A nanobody against a type III secretion system chaperone

The surface this nanobody covers is a stretch of beta strands and adjoining loops on a type III secretion system chaperone from Prosthecomicrobium hirschii. Acidic side chains and arginines lie close together there, beside a group of nonpolar residues. All structures and outcomes here are computed predictions, untested by experiment.

Target sequence: MAIEDLVKELGRQMNLPLALDRQRGCRLVFDERWTVDIETAEDREDRVYLTAPIGPVPAGTGAALLREMLSANLYGRGTAGAALALDPVRNAVVVQRILPADRLDFATFQRAIEDLIDAARTWRERFAAGDGTTANAAGADPAAFEASAIRV

Starting nanobody: QVQLVESGGGLVQAGGSLRLSCAASGSLFDFSTVGWYRQAPGKQRELVAVIRGTGRIKYADSVEGRSTISSDNAKNTVYLQLSSLKPEDTAVYYCNAQAGKGILSGPGYEYWGQGTQVTVSS

Folding the sequences together gives this model.
Amino acid sequence: MAIEDLVKELGRQMNLPLALDRQRGCRLVFDERWTVDIETAEDREDRVYLTAPIGPVPAGTGAALLREMLSANLYGRGTAGAALALDPVRNAVVVQRILPADRLDFATFQRAIEDLIDAARTWRERFAAGDGTTANAAGADPAAFEASAIRV
Amino acid sequence: QVQLVESGGGLVQAGGSLRLSCAASGSLFDFSTVGWYRQAPGKQRELVAVIRGTGRIKYADSVEGRSTISSDNAKNTVYLQLSSLKPEDTAVYYCNAQAGKGILSGPGYEYWGQGTQVTVSS
Repeated sequence: MAIEDLVKELGRQMNLPLALDRQRGCRLVFDERWTVDIETAEDREDRVYLTAPIGPVPAGTGAALLREMLSANLYGRGTAGAALALDPVRNAVVVQRILPADRLDFATFQRAIEDLIDAARTWRERFAAGDGTTANAAGADPAAFEASAIRV
Repeated sequence: QVQLVESGGGLVQAGGSLRLSCAASGSLFDFSTVGWYRQAPGKQRELVAVIRGTGRIKYADSVEGRSTISSDNAKNTVYLQLSSLKPEDTAVYYCNAQAGKGILSGPGYEYWGQGTQVTVSS
């Protein structure tokens, strides 16, 4: 399916009129200010980019966080097939998955979005638990939640 | 329902610089894009610069190298810095935002500000 059709079908399942914007992207916004961005690029239409935020890079964060992120990326085992990345423009950590657009079906597209949300929720909770002074006093690494945020 | 308010326009000499601001009444995280368009008298509205919620930026060819778009998410404000201004940059500059889609909110819409005039004298 073309990316336009995949986004339209996702909108039908979510009961929202989804479409690509003029910059060939679509941002899904959830009640908790949680986002998933679906994008293609005008000069690279052979790929679909799925991006979800983790959080800002904390000031003074040492190499341990970066090492943990790099380790989690190996074979995609800690990221459900996505990658943790640094967005240098917003100085933030994201999780991103790149799908080949050729013959991408809706089931694969939907599963990739659900997996991305699960990975982002897990890492967001890990960042919150592992950051700084007061948060560490409360923290255990929370169990991953189901991807209920994408349901209609 | 979302309001976008531009400021920072005015009269500037050629070669000068100007910083435009666009304050949003809601969170910038709710938009898939926020950016700037301009319209000179008798011309169609054209893109100047846009920033996606993911941070990806696109500039129109006519201002590339002479403009910088940025955002301050804590203040819900997007900025456009224009430098090396030319008389052909004279236009009304509009802030534009395209909303993201939410499960519990209605359909996302496009929003425009009222515009701010930039006049570049020779």

Numbering runs sequentially along each chain rather than by an antibody scheme. At the start, the binder's CDR1 loop meets target Asp21, Gln23, Arg27 and Arg33, its CDR2 reaches target Asp37, Glu39, Glu42 and Arg90, and its CDR3 lies against target Leu18, Arg22 and Val29. Each variant is made from, and compared with, the best design so far, called the working design.

1. What happens when Gly53Ile/Ile103Thr changes CDR2 and CDR3 together? Predicted affinity falls sharply, and neither substitution is kept. Binder Gly53 makes backbone hydrogen bonds to target Arg27 and Arg90, while binder Ile103 only grazes the target. The variant has no reliable bound arrangement. A branched side chain may crowd the glycine's close approach, but the two effects cannot be separated.

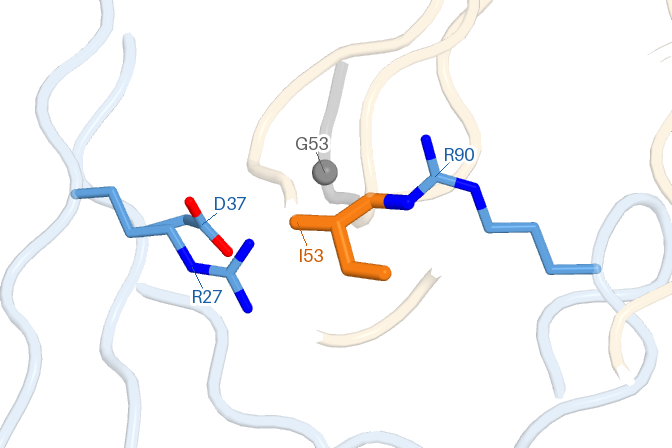
Gly53Ile with target Arg27, Asp37 and Arg90, showing the old residue in gray, the new in orange and the target's in blue. Here and below, any dashes link polar atoms that lie close in one sampled model; only those that persist from model to model count as bonds in the text.

2. How does Gln98Glu, which turns a CDR3 amide into an acid, fare? It is predicted to strengthen binding and enters the working design. Like the glutamine, Glu98 rests against target Asp21 and Arg22, and it adds a hydrogen bond to the backbone of Arg22. That bond, perhaps helped by the arginine's positive charge, seems to outweigh both the like charge of nearby Asp21 and the lost packing between binder Ser32 and target Arg27.

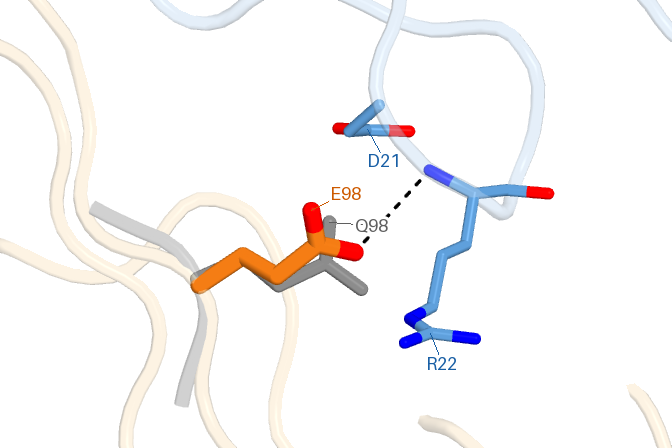
Gln98Glu beside target Asp21 and Arg22.

3. What about Gly53Ser/Glu98Lys, a small polar side chain paired with a charge reversal? The pair underperforms badly in silico, leaving the working design unchanged. The backbone bonds of binder Gly53 and the bond from Glu98 to target Arg22 give way to an uncertain placement. Lysine could be repelled by that arginine, or serine could fit poorly where glycine sits.

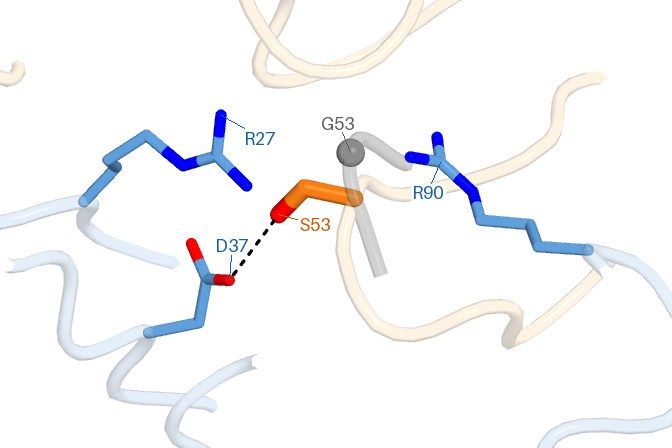
Gly53Ser with target Arg27, Asp37 and Arg90.

4. Does Leu104Val, one carbon shorter in CDR3, make a difference? It is predicted to bind far worse, so leucine stays. Leu104 only brushes target Asp31, and valine makes no consistent contact. Elsewhere, binder Arg52 and Glu98 lose packing against target Glu39 and Arg22 respectively, while gains include a salt bridge from binder Asp30 to target Arg33. These mixed shifts do not explain so large a drop.

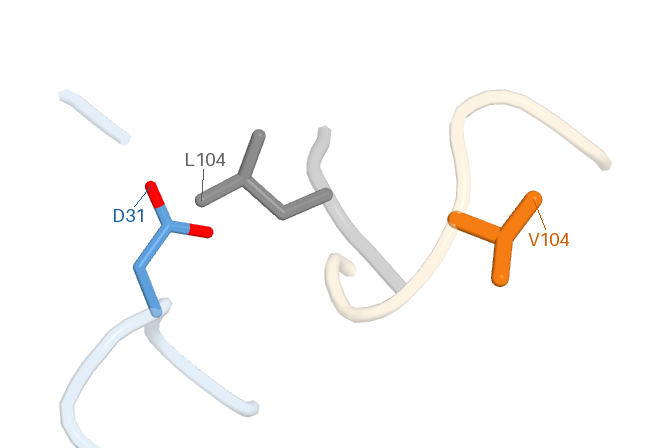
Leu104Val near target Asp31.

5. Where does Gly55Leu/Glu110Asp take the design? Predicted affinity falls steeply, and both are discarded. In the working design, binder Gly55 lightly touches target Arg90 and binder Glu110 forms a salt bridge with target Arg22; the variant cannot be placed with confidence. The shorter aspartate may struggle to reach the arginine, or leucine may strain a turn that suits glycine.

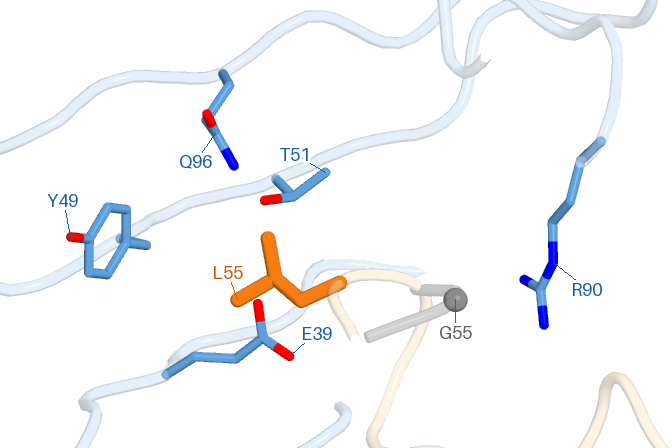
Gly55Leu, laid onto the earlier design's pose, with target Glu39, Tyr49, Thr51, Arg90 and Gln96.

6. And if Glu110Tyr alone puts an aromatic ring at that CDR3 position? This is predicted to weaken binding greatly, and glutamate remains. Tyrosine can stack against an arginine, but it lacks the charge for the salt bridge to target Arg22. No dependable pose emerges, which suggests that this charge pair helps anchor the loop.

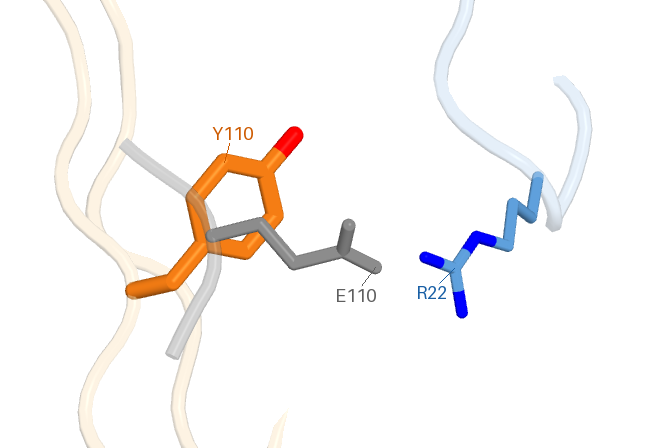
Glu110Tyr beside target Arg22.

7. What follows from Arg52Lys, an exchange of positive residues in CDR2? The variant is predicted to bind much worse and is set aside. Binder Arg52 bridges two target acids, Asp21 and Glu39, lies against target Gly25, and makes a backbone hydrogen bond to target Arg90. With lysine, the complex is poorly defined. Its single amino group probably cannot span both acids as arginine's broad guanidinium group does.

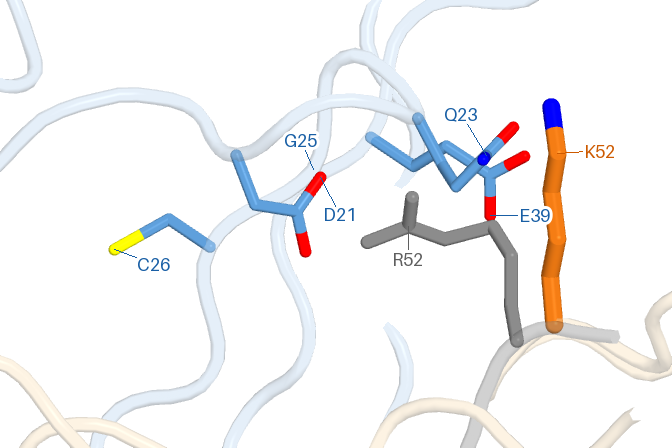
Arg52Lys among target Asp21, Gln23, Gly25, Cys26 and Glu39.

8. How does CDR3 respond to Lys101Val? Predicted affinity rises, and Val101 joins Glu98 in the working design. Lysine packs against target Leu18 while its backbone pairs with those of target Arg27 and Val29. Valine keeps all of this and adds packing against target Leu16 and Pro17. A nonpolar, beta-branched residue plausibly suits both the greasy patch and the strand-like backbone pairing.

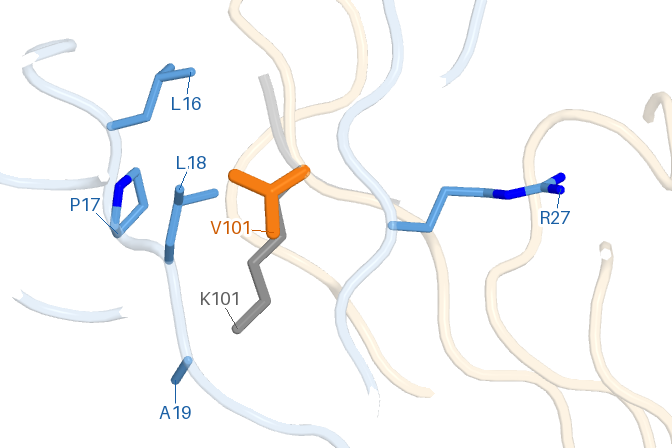
Lys101Val with target Leu16, Pro17, Leu18, Ala19 and Arg27.

9. What does valine do in CDR2, as Thr54Val? It underperforms in silico, so threonine is retained. Binder Thr54 sits against target Asp37, Glu39 and Thr51 and hydrogen-bonds to Glu39. Valine contacts target Asp37, Thr51 and Asp87 but loses Glu39. Among other shifts, binder Ser32 loses its hydrogen bond to target Asp21. Since the two side chains are alike in shape, the hydroxyl is probably what this acidic patch favors.

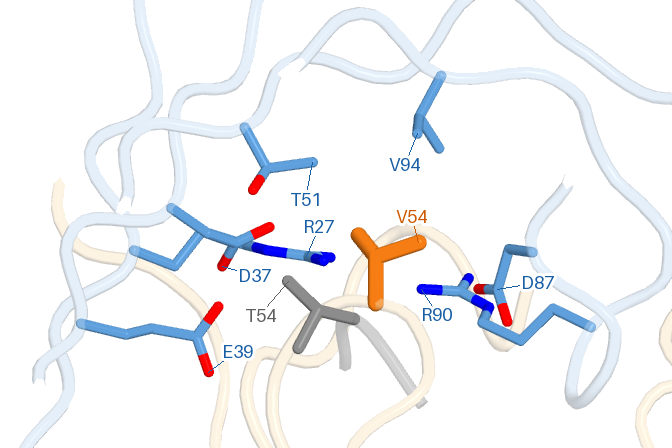
Thr54Val with target Arg27, Asp37, Glu39, Thr51, Asp87, Arg90 and Val94.

10. How does a charged residue at the same site, Thr54Asp, compare? It is predicted to bind far worse than the working design and is dropped. Where threonine bonds to target Glu39, aspartate yields no trustworthy pose. A likely reason is that it brings negative charge beside target Asp37 and Glu39 while offering no hydrogen bond donor.

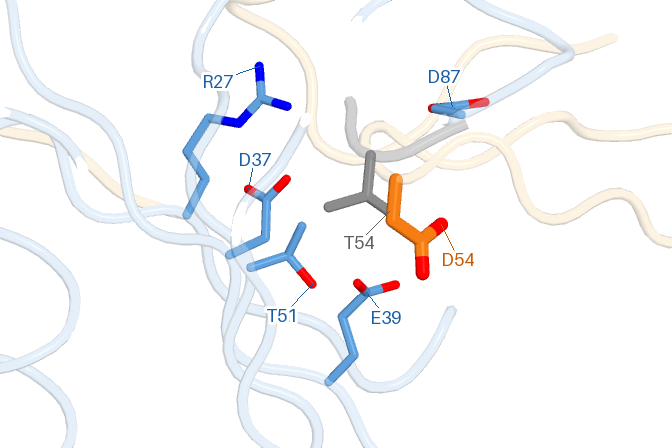
Thr54Asp with target Arg27, Asp37, Glu39, Thr51 and Asp87.

11. What comes of Gly53Arg, one position earlier? Predicted affinity falls a long way, and glycine stays. The backbone of binder Gly53 bonds to target Arg27, whereas the variant's contacts are too uncertain to read. Charge repulsion is possible, but isoleucine and serine here also appear in poorly faring pairs, so a need for glycine's small size or flexibility would fit all three cases.

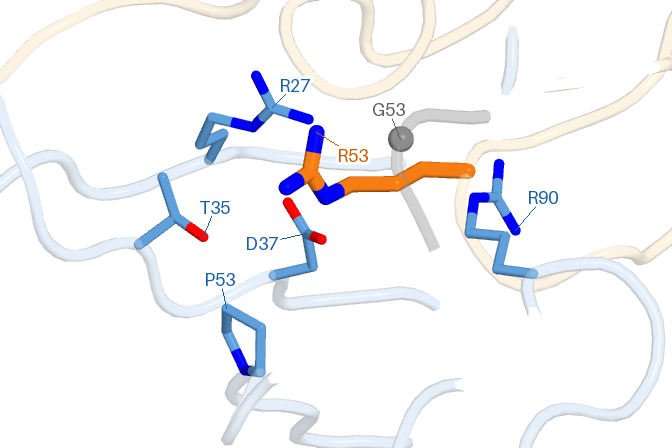
Gly53Arg with target Arg27, Thr35, Asp37, Pro53 and Arg90.

12. What is the effect of Phe29Trp/Thr54Val, which also enlarges a CDR1 ring? The combination is predicted to weaken binding severely and is not adopted. Binder residue 29 keeps its backbone bond to target Arg27, but its packing moves from target Arg33 to Pro56, Arg90 and Ala92. Valine again loses target Glu39, and binder Ser32, Gly53 and Glu98 all lose hydrogen bonds. The drop exceeds that of Thr54Val alone, suggesting that tryptophan displaces the binder further.

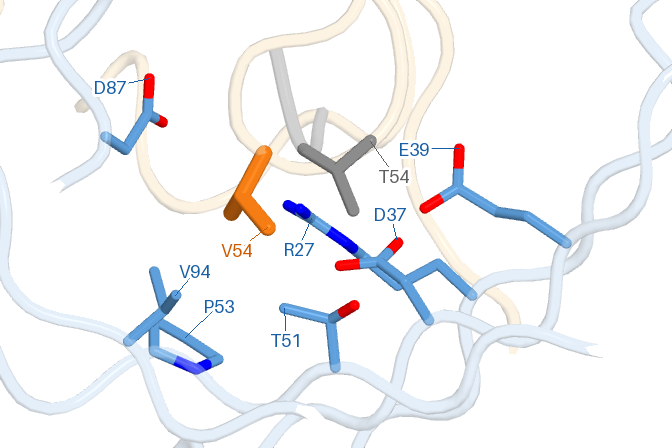
Thr54Val with target Arg27, Asp37, Glu39, Thr51, Pro53, Asp87 and Val94.

13. How does Ser27Gln/Arg52Lys turn out? It underperforms by a wide margin in silico, and neither change carries forward. Binder Ser27 has only glancing contact with target Arg33, while binder Arg52 holds target Asp21 and Glu39; the variant finds no convincing fit. Lysine's earlier result could account for this, although glutamine may contribute too.

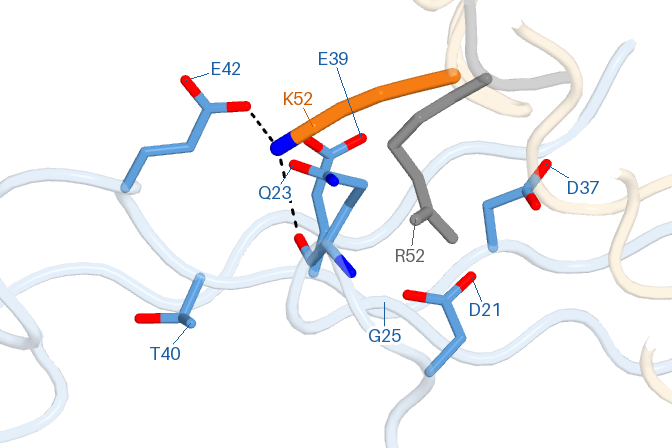
Arg52Lys with target Asp21, Gln23, Gly25, Asp37, Glu39, Thr40 and Glu42.

14. What if that CDR1 serine changes by itself, as Ser27Val? Predicted affinity falls heavily, so serine is kept. The variant's position on the target is unresolved, and serine's faint contact with target Arg33 does not explain why. An effect on the shape of CDR1 is one possibility.

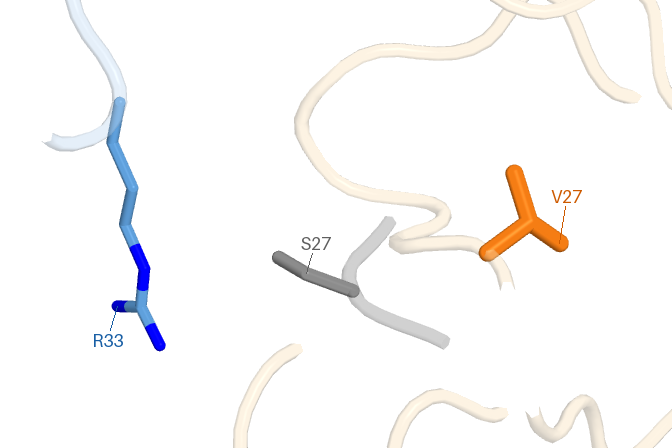
Ser27Val, laid onto the earlier design's pose, near target Arg33.

15. Does adding a hydroxyl in CDR1, through Phe31Tyr, matter? The variant is predicted to bind much worse and is left behind. Binder Phe31 makes a backbone hydrogen bond to target Arg27, whereas tyrosine merely skims target Arg27, Val29 and Thr35. Binder Thr33, Arg52 and Ser105 also lose packing. Accommodating the hydroxyl may shift the loop and loosen contacts in all three CDRs.

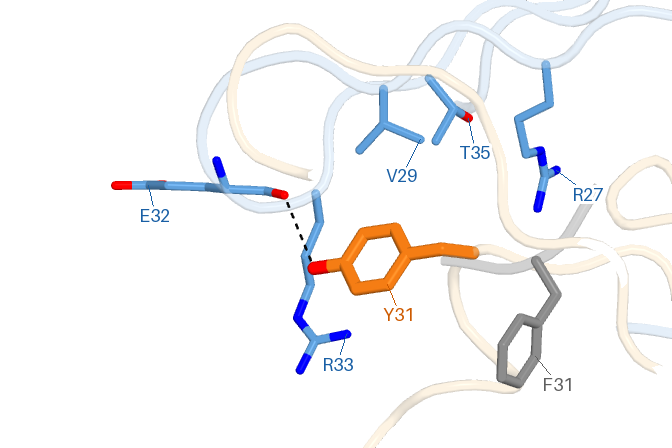
Phe31Tyr with target Arg27, Val29, Glu32, Arg33 and Thr35.

16. What results when Phe29Leu/Leu104Pro alters CDR1 and CDR3? The pair outperforms the working design in silico, and both are kept. Binder Leu29 preserves the backbone bond to target Arg27 and packs against target Thr35 instead of Arg33. Binder residue 104 trades a light touch on target Asp31 for one on Leu16, and binder Ser105 loses its packing against target Val29. Leucine may fit the strand better, or proline may stiffen CDR3, but neither is tested alone.

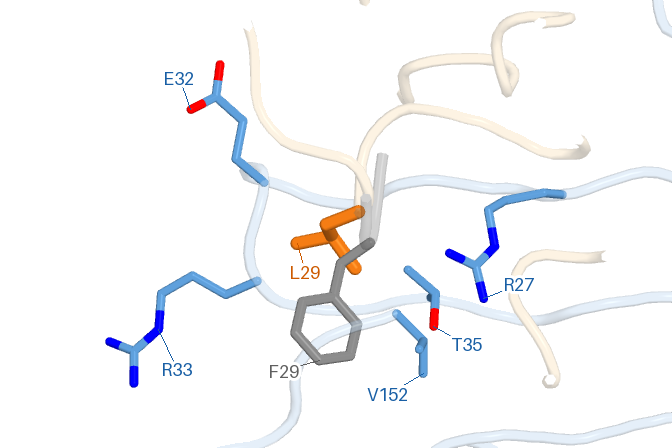
Phe29Leu with target Arg27, Glu32, Arg33, Thr35 and Val152.

The best design overall carries Phe29Leu/Gln98Glu/Lys101Val/Leu104Pro. It has a confidently modelled interface and is predicted to bind far better than the starting nanobody.

Final sequence: QVQLVESGGGLVQAGGSLRLSCAASGSLLDFSTVGWYRQAPGKQRELVAVIRGTGRIKYADSVEGRSTISSDNAKNTVYLQLSSLKPEDTAVYYCNAEAGVGIPSGPGYEYWGQGTQVTVSS

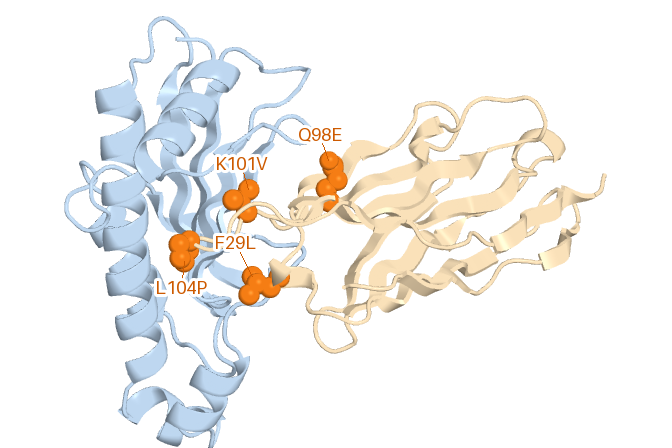
The whole final complex, with the target pale blue, the binder pale orange and the side chains that differ from the start as orange spheres.

What, then, does this target want from a binder? Around its acidic residues, the predictions favor a CDR2 with arginine at 52 to bridge target Asp21 and Glu39, glycine at 53 for a close backbone approach, and threonine at 54 to donate a hydrogen bond. Around target Arg22, they favor glutamates at binder positions 98 and 110.

On the nonpolar side, they favor valine at binder position 101. In the final model, binder Ile103 also packs against target Met14, Leu28 and Phe30, and both binder residues pair their backbones with the target's strand. Leucine at binder position 29 and proline at 104 are favored as a pair.

The changes to avoid in the binder, by these predictions, are lysine at 52, a side chain at 53, an acid or valine at 54, and tyrosine at 31 or 110. Valine at 27 or 104 is disfavored too, so a residue that hardly meets the target is not necessarily free to change.